# Nanobody mutations against dihydrofolate reductase

The target is dihydrofolate reductase from Alphaproteobacteria.

Target sequence: MALIRGFIASSLDGRVADAAGGVEWLAPFRKVDPGYGAFIDLVGTVVMGRSTYDQIPSLGMGWPYAGKRGFVVTSRRGDPVQRGVRFWREGLPALVERLRDLDDGDAWVVGGAGLLAAFADQGALDRLSLLIAPVLLGEGTPLFPERSGAPRGLVLRGAASLAMGVVRLDYELPPLKSGRALGRGGAGAASRPPSPPDGAQA

Starting nanobody, numbered sequentially: QVQLVESGGGLVQAGGSLRLSCAASGILLSKVETAWYRQDPGKQRALVARILKSGSTSYDDSVKGRFTISRDNAKNTVHLQMNSLKPEDTAVYYCNAYILFLFLDYWGQGTQVTVSS

Folding the sequences together gives this model.
């Protein structure tokens, strides 16, 4: 059964984007190896929101995740321009069921943060790899928006100090218990982890 | 199919100049950060010059005042003008394009610059 994973960077105060919605504050940490190579090797399927997807054609690019299936969560009409990508309009529970049936690797929820939070709220986010940059933003898009409900416990799977004061945390999110689900996901956020280390792609 | 292809390297006497070019296909350089890196044998690639999608530039201290990075959006190329070359500038130079929100980092094959005294 495929795991559903997040891989994302935040400031120390838990923001994934600054007040302008940008991620330029991560640029100084580009040289830090976040462990992306090992992470992406686990992934057979990439899941993203429509606004994240739409940026790819705007860069003049084809599908950058060659050999990996793509799902784009959207209510808007249209078809993807890339092969191996499907627009998903049937809701998250049905998508989670589809992802769990895959046997060719795990699923990565690229972002935004609203989509990541929605997966977590449904008990459908199994692992979160979080890169904490040594920056206080003060404002901006939270990684997880405020929700009513009881606190939810997580299991730490790993922690590492990286270069330039960046910390990587790897959490497991245990399955939700009946009648004990935390609040639903909502607010969107940029999900832009630091650069992978030196390596040619394409 | 992103490709970056460097050109303009070669052998030059100390005090001379070279202009490196990087032609991109399958990506719009105006939309991403691009950079020139150098690599000495047995070492990791080191940043030489960087141009952000905004057009803002930055340079390693060893090349400030001598090298200029620029981008031609119409031709989808990035350039490194290398003036007052020194033997210490001898290295393989790589073009790099980086897409932060996708974790994608693209490199050319490199071009050799050799500065003889």
């Amino acid at each position: 059964m495929a795991l559903i994973r997040g891989f994302i960077a935040s400031s120390l105060d838990g923001r994934v984007a600054d007040a302008a919605g940008g991620v330029e504050w991560l640029a100084p940490f580009r040289k830090v190896d976040p462990g992306y190579g090992a992470f992406i090797d686990l992934v057979g399927t990439v899941v993203m929101g429509r606004s994240t997807y739409d940026q790819i054609p705007s860069l003049g690019m084809g599908w950058p995740y060659a050999g990996k299936r793509g799902f784009v969560v959207t209510s808007r009409r249209g078809d993807p321009v890339q092969r191996g990508v499907r627009f998903w309009r049937e809701g998250l529970p049905a998508l989670v069921e589809r992802l769990r049936d895959l046997d060719d690797g795990d699923a990565w929820v690229v972002g935004g943060a609203g989509l990541l939070a929605a997966f977590a709220d449904q008990g459908a986010l199994d692992r979160l790899s979080l890169l904490i940059a040594p920056v206080l933003l003060g404002e901006g898009t939270p990684l997880f928006p405020e929700r009513s409900g009881a606190p939810r416990g997580l299991v730490l799977r790993g922690a590492a100090s990286l270069a330039m004061g960046v910390v990587r945390l790897d959490y497991e999110l245990p399955p939700l218990k009946s009648g004990r689900a935390l609040g639903r996901g909502g607010a969107g956020a940029a999900s832009r982890p630091p650069s992978p280390p030196d390596g040619a792609q394409a | 199919q992103v490709q970056l292809v460097e050109s303009g390297g070669g052998l030059v006497q100390a005090g001379g100049s070279l202009r490196l070019s990087c032609a991109a296909s399958g990506i719009l350089l105006s939309k991403v950060e691009t950079a020139w890196y150098r690599q000495d044998p047995g070492k990791q690639r080191a940043l030489v010059a960087r141009i952000l999608k905004s057009g803002s530039t930055s340079y390693d201290d060893s090349v400030k005042g001598r090298f200029t990075i620029s981008r031609d959006n119409a031709k989808n190329t990035v350039h490194l003008q290398m003036n007052s070359l020194k033997p210490e500038d001898t290295a393989v130079y790589y073009c790099n394009a980086y897409i932060l929100f996708l974790f994608l980092d693209y490199w050319g094959q490199g071009t050799q610059v050799t500065v003889s005294s």

All structures and effects on binding are computed estimates, with no experimental test behind them.

## G26T + Y98D

The binder's Gly26 (CDR1) grazes the target's Gly60 and Met61, and its Tyr98 (CDR3) rests against the target's Arg30. How do threonine and aspartate fare there?

Prediction: The calculation strongly disfavors the variant and finds no reliable pose. Aspartate could complement arginine, but without a structure neither mutation can be judged separately. The starting design remains the incumbent, the best so far.

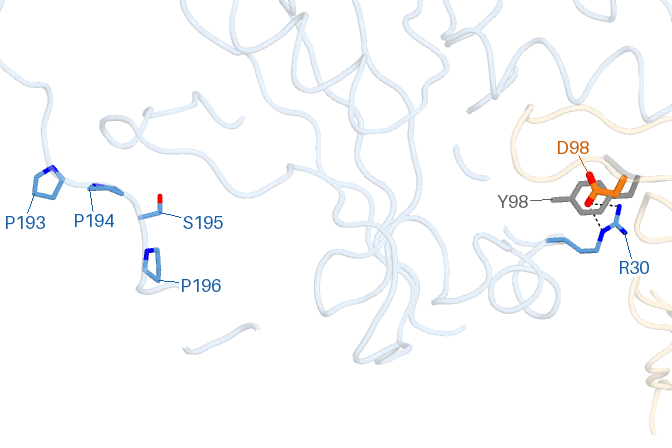
Y98D near the target's Arg30 and Pro193 to Pro196, with the old side chain gray, the new one orange and target residues blue. In every panel, a dashed line is a polar contact in that particular model; the text follows the consensus of the predictions, so the two can differ.

## I27S + L102F

The binder's Ile27 (CDR1) touches the target's Met61. Leu102 (CDR3) meets the target's Ile56 and Tyr65, with a backbone hydrogen bond to the latter. What happens with serine and phenylalanine?

Prediction: Predicted binding is sharply reduced, and the complex cannot be modeled confidently. Lost hydrophobic contact at 27 or crowding at 102 could be responsible. The incumbent stays.

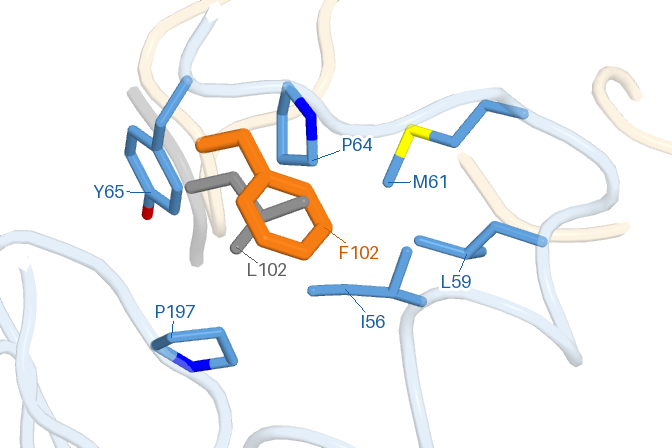
L102F among the target's Ile56, Leu59, Met61, Pro64 and Tyr65.

## I27G + E33D

In CDR1, Ile27 contacts the target's Met61 and Glu33 forms a salt bridge with the target's Arg30. What follows from removing one side chain and shortening the other?

Prediction: The variant underperforms badly in silico, with no dependable pose, and is dropped. Glycine offers methionine no side chain to lean on, and aspartate may fall short of the arginine.

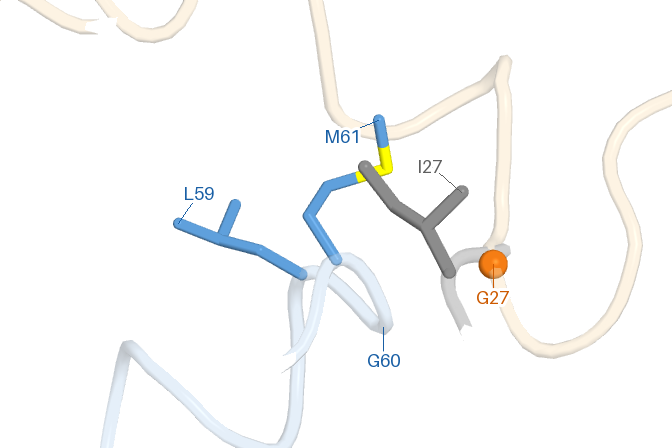
I27G beside the target's Leu59, Gly60 and Met61.

## I27L + F103W

The binder's Ile27 lies against Met61 of the target, while Phe103 (CDR3) sits among the target's Phe7, Tyr36 and Trp108. How do leucine and tryptophan compare?

Prediction: The calculation favors this variant, which becomes the incumbent. Leu27 keeps the Met61 contact. Trp103 retains its aromatic neighbors, reaches the target's Ile8, Ala9, Pro34 and Leu131, and hydrogen-bonds to Phe7's backbone and, through its own backbone, to Tyr36. The larger ring probably fills the pocket better, though Leu27 may contribute.

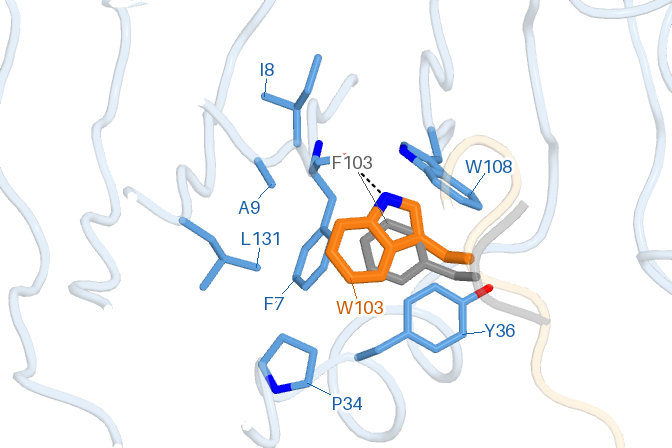
F103W among the target's Phe7, Ile8, Ala9, Pro34, Tyr36, Trp108 and Leu131.

## Y98H + Y106L

In CDR3, Tyr98 touches the target's Arg30 and Tyr106 its Met61. What do smaller side chains do here?

Prediction: They are predicted to diminish binding, so the incumbent stands. His98 still meets Arg30, but Leu106 finds no stable partner, and the binder's Leu27 also leaves Met61. Exposing that methionine may outweigh a regained salt bridge between the binder's Glu33 and Arg30.

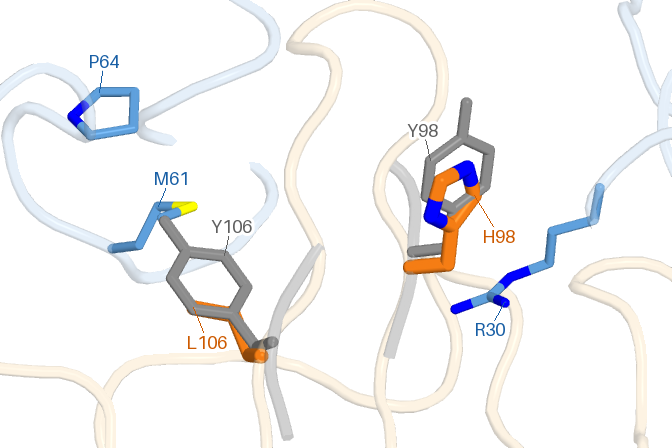
Y98H and Y106L with the target's Arg30, Met61 and Pro64.

## I99L + F101M

Also in CDR3, Ile99 contacts the target's Leu59 and Met61, and Phe101 its Thr52, Gln55 and Leu59. What is the effect of leucine and methionine?

Prediction: The pair underperforms in silico and is set aside. Leu99 touches only Leu59, and Met101 turns to the target's Val23. The binder's Leu27 loses Met61, although Leu104 picks it up. Looser packing around Leu59 and Met61 is a plausible cause.

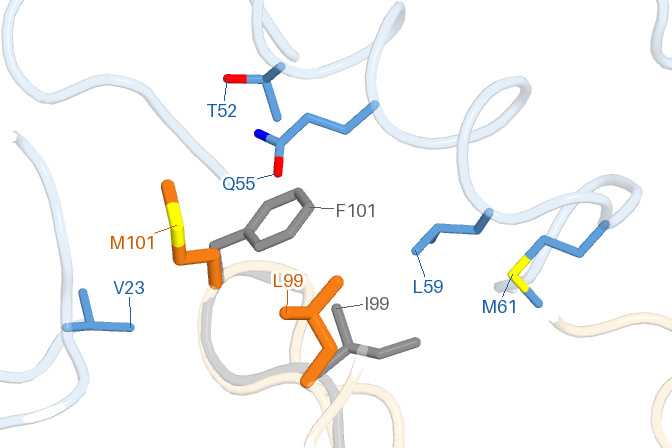
I99L and F101M with the target's Val23, Thr52, Gln55, Leu59 and Met61.

## K31V + K53N

The binder's Lys31 (CDR1) leans on the target's Leu59, and the backbone of Lys53 (CDR2) hydrogen-bonds to the target's Glu24. How does replacing both lysines turn out?

Prediction: Predicted binding falls steeply, and the incumbent is kept. Val31 still meets Leu59, while Asn53 only brushes Glu24. The binder's Ser54 loses its backbone bond to Glu24, and Arg50 slips off the target's Ala27, suggesting that CDR2 as a whole loosens.

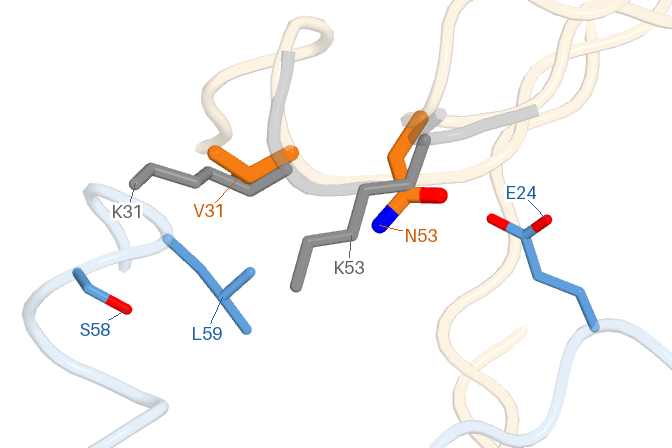
K31V and K53N with the target's Glu24, Ser58 and Leu59.

## L102Y + W103L

The binder's Leu102 meets the target's Ile56 and Tyr65, while Trp103 occupies the pocket lined by the target's Phe7, Tyr36 and Trp108. What if the aromatic ring comes one position earlier?

Prediction: This variant is heavily disfavored by the calculation and is discarded. Tyr102 adds a hydrogen bond to the target's Thr52 backbone, but Leu103 keeps only the aromatic neighbors and loses tryptophan's hydrogen bonds. CDR2 contacts also fall away. An underfilled pocket probably contributes.

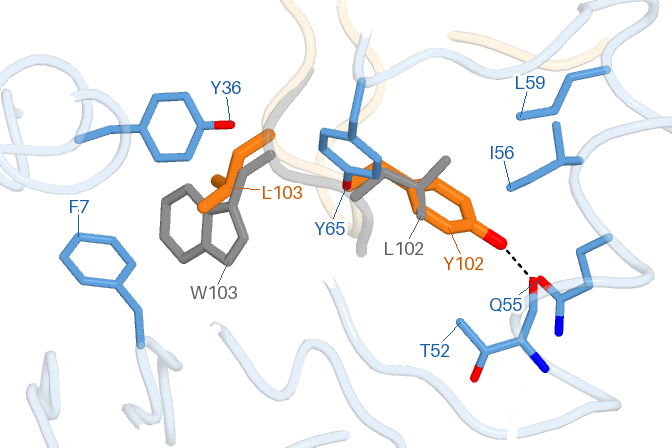
L102Y and W103L with the target's Phe7, Tyr36, Thr52, Ile56, Leu59 and Tyr65.

## L100Q + F101R

In CDR3, Leu100 touches the target's Val23 and Leu26, and Phe101 its Thr52, Gln55 and Leu59. How do polar replacements perform?

Prediction: They are predicted to boost binding, and both enter the incumbent. Gln100 keeps leucine's contacts and hydrogen-bonds to the target's Arg30. Arg101 lies along Val23 and Gln55 and bonds to the backbone of the target's Gly21 and Ala202. Long side chains with polar tips seem to suit this site, even though the binder's Asn96 and Asp105 lose their bonds to Arg30.

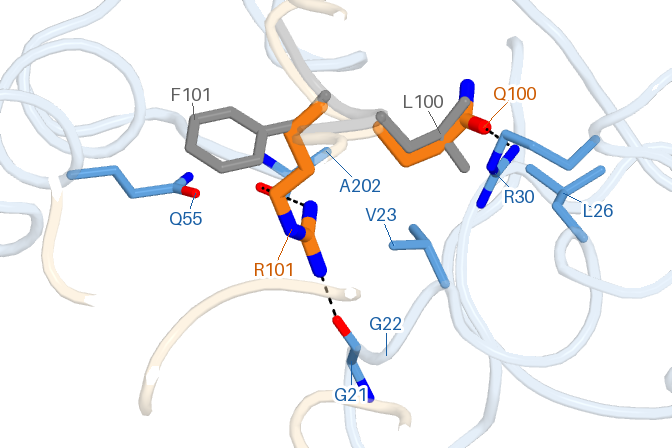
L100Q and F101R with the target's Gly21, Val23, Leu26, Arg30, Gln55 and Ala202.

## K53P + S58A

In CDR2, Lys53 makes a backbone hydrogen bond to the target's Glu24, and Ser58 has no lasting target contact. What do proline and alanine bring?

Prediction: The variant outperforms the incumbent in silico and replaces it. Pro53 only skims Glu24, and Ala58 stays clear of the target. The binder's Asp105 regains its salt bridge with the target's Arg30, while Gln100 loses its bond there. These contacts do not explain the gain; proline may stiffen the loop in a useful shape.

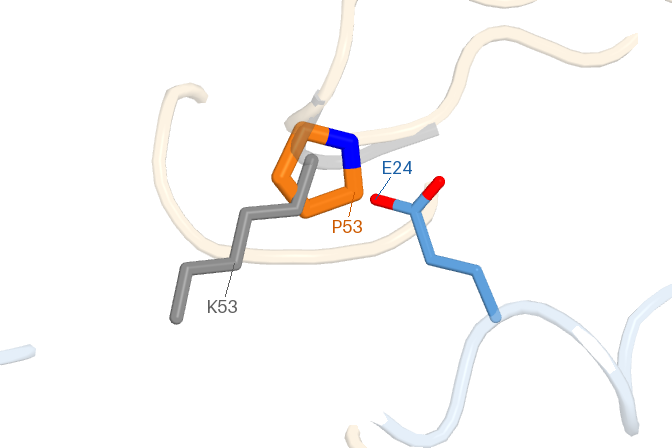
K53P beside the target's Glu24.

## R50K + L52I

The binder's Arg50 (CDR2) lies against the target's Ala27 and hydrogen-bonds to its backbone. Neighboring Leu52 touches the target's Glu24 and Ala27. What comes of swapping each for a close relative?

Prediction: Predicted binding is greatly reduced, leaving the incumbent in place. Neither new residue holds a contact, the pose shifts, and the binder's Leu28 trades its backbone bond with the target's Leu59 for one with Gly60. Arginine's guanidinium group, leucine's shape or both may be needed to seat CDR2.

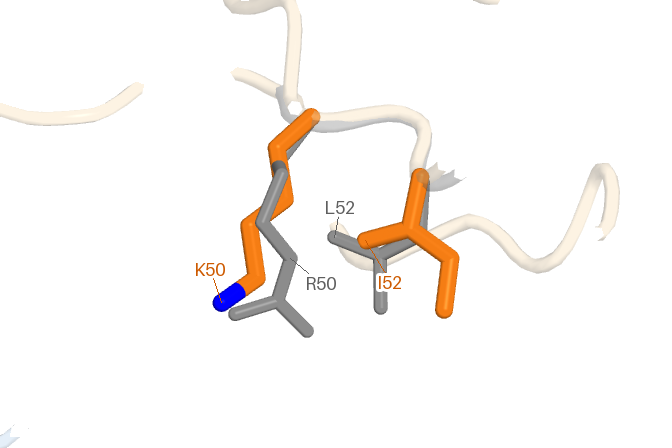
R50K and L52I, with the old binder overlaid on the new pose and no target residue near enough to draw.

## L52K + Y98D

The binder's Leu52 contacts the target's Glu24 and Ala27, and Tyr98 the target's Arg30. What happens when Glu24 and Arg30 each face an opposite charge?

Prediction: The calculation strongly disfavors the pair, which is not kept. Lys52 forms a salt bridge with Glu24, as Asp98 does with Arg30, but the binder's Arg50 releases Ala27 and Ser54 loses its backbone bond to Glu24. Surface charge pairs pay a cost for shedding water and may not make up for lost packing.

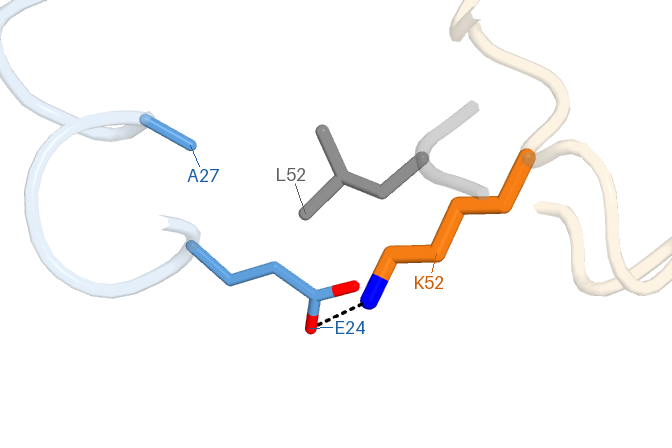
L52K with the target's Glu24 and Ala27.

## G26S + Y98F

The binder's Gly26 lightly touches the target's Leu59 to Met61, and Tyr98 rests on the target's Arg30. Does adding one hydroxyl and removing another matter?

Prediction: Predicted binding is essentially unchanged, so the incumbent remains. Ser26 stays peripheral and Phe98 keeps the Arg30 contact, suggesting that the ring at 98 matters more than its hydroxyl.

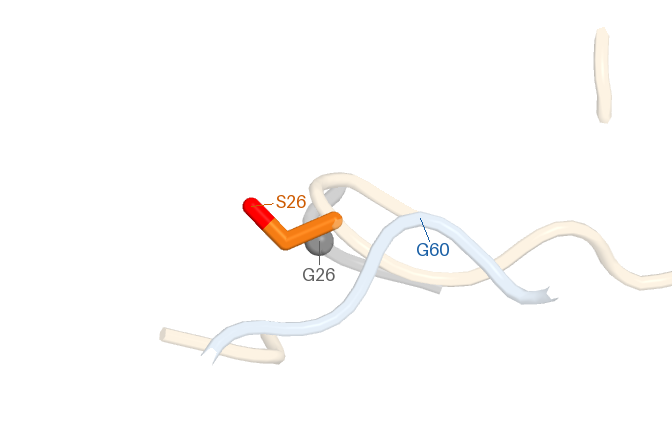
G26S beside the target's Gly60.

## L52F + N96S

The binder's Leu52 meets the target's Glu24 and Ala27, while Asn96 (CDR3) grazes the target's Arg30. How do phenylalanine and serine fare?

Prediction: The variant underperforms in silico and is not adopted. Phe52 keeps the same partners and Ser96 hydrogen-bonds to Arg30, but the binder's Ser54 loses its bonds to Glu24. The bulkier ring may nudge CDR2 out of place.

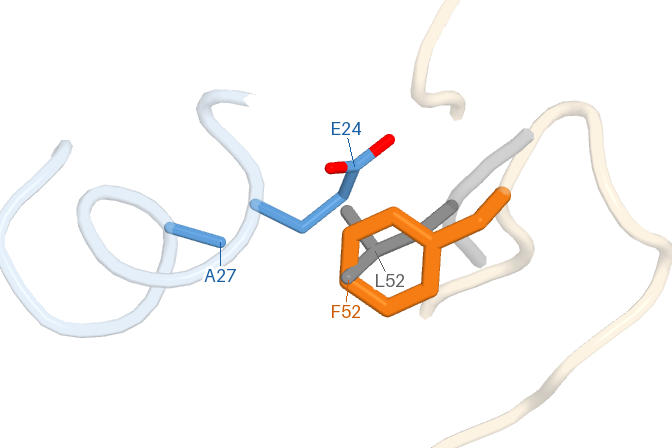
L52F with the target's Glu24 and Ala27.

## Y98K + Y106R

The binder's Tyr98 and Tyr106 contact the target's Arg30 and Met61, respectively. What does positive charge do at these positions?

Prediction: It is predicted to diminish binding substantially, and the incumbent holds. Lys98 stays beside Arg30, while Arg106 leaves Met61 and bonds to the target's Pro64 backbone. The binder's Asp105 loses its salt bridge, and Arg50 loses the target's Ala27. Repulsion near Arg30 and an uncovered methionine are likely contributors.

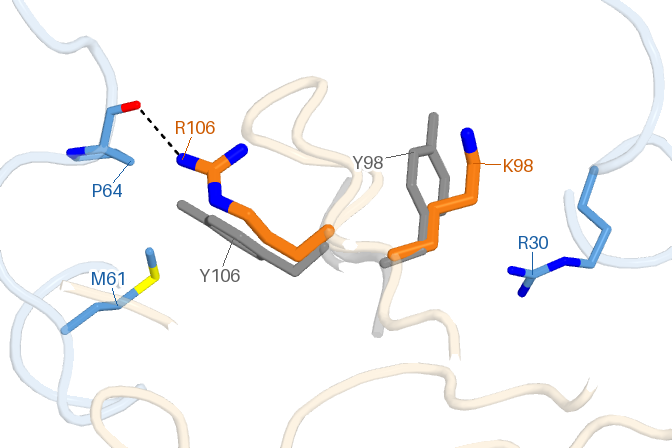
Y98K and Y106R with the target's Arg30, Met61 and Pro64.

## I27L + K53P + S58A + L100Q + F101R + W103 in place of Phe103

The best design overall combines these mutations. It has a confidently modeled interface and far outperforms the starting nanobody in silico.

Final sequence: QVQLVESGGGLVQAGGSLRLSCAASGLLLSKVETAWYRQDPGKQRALVARILPSGSTAYDDSVKGRFTISRDNAKNTVHLQMNSLKPEDTAVYYCNAYIQRLWLDYWGQGTQVTVSS

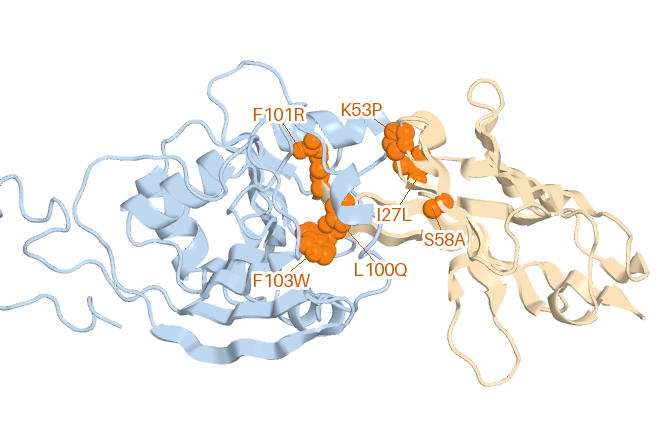
The final complex, with the target pale blue, the binder pale orange and mutated side chains as orange spheres.

What does this target want from a binder? The predictions favor tryptophan at 103, filling the pocket around the target's Phe7, Tyr36 and Trp108. They favor hydrophobic cover for the target's Leu59 and Met61 from the binder's Leu27, Leu28, Ile99 and Tyr106. Long polar residues, Gln100 and Arg101, suit the area around the target's Val23, while the target's Arg30 is best met by a ring at 98 and by Asp105. In CDR2, the calculation prefers Arg50, Leu52, Pro53 and Ser54 along the target's Glu24 and Ala27.

The predictions argue against shrinking 27 or 103, placing either charge at 98, replacing Tyr106 and disturbing Arg50 or Leu52, even conservatively. Because mutations were tested in pairs, these single-position preferences remain inferences.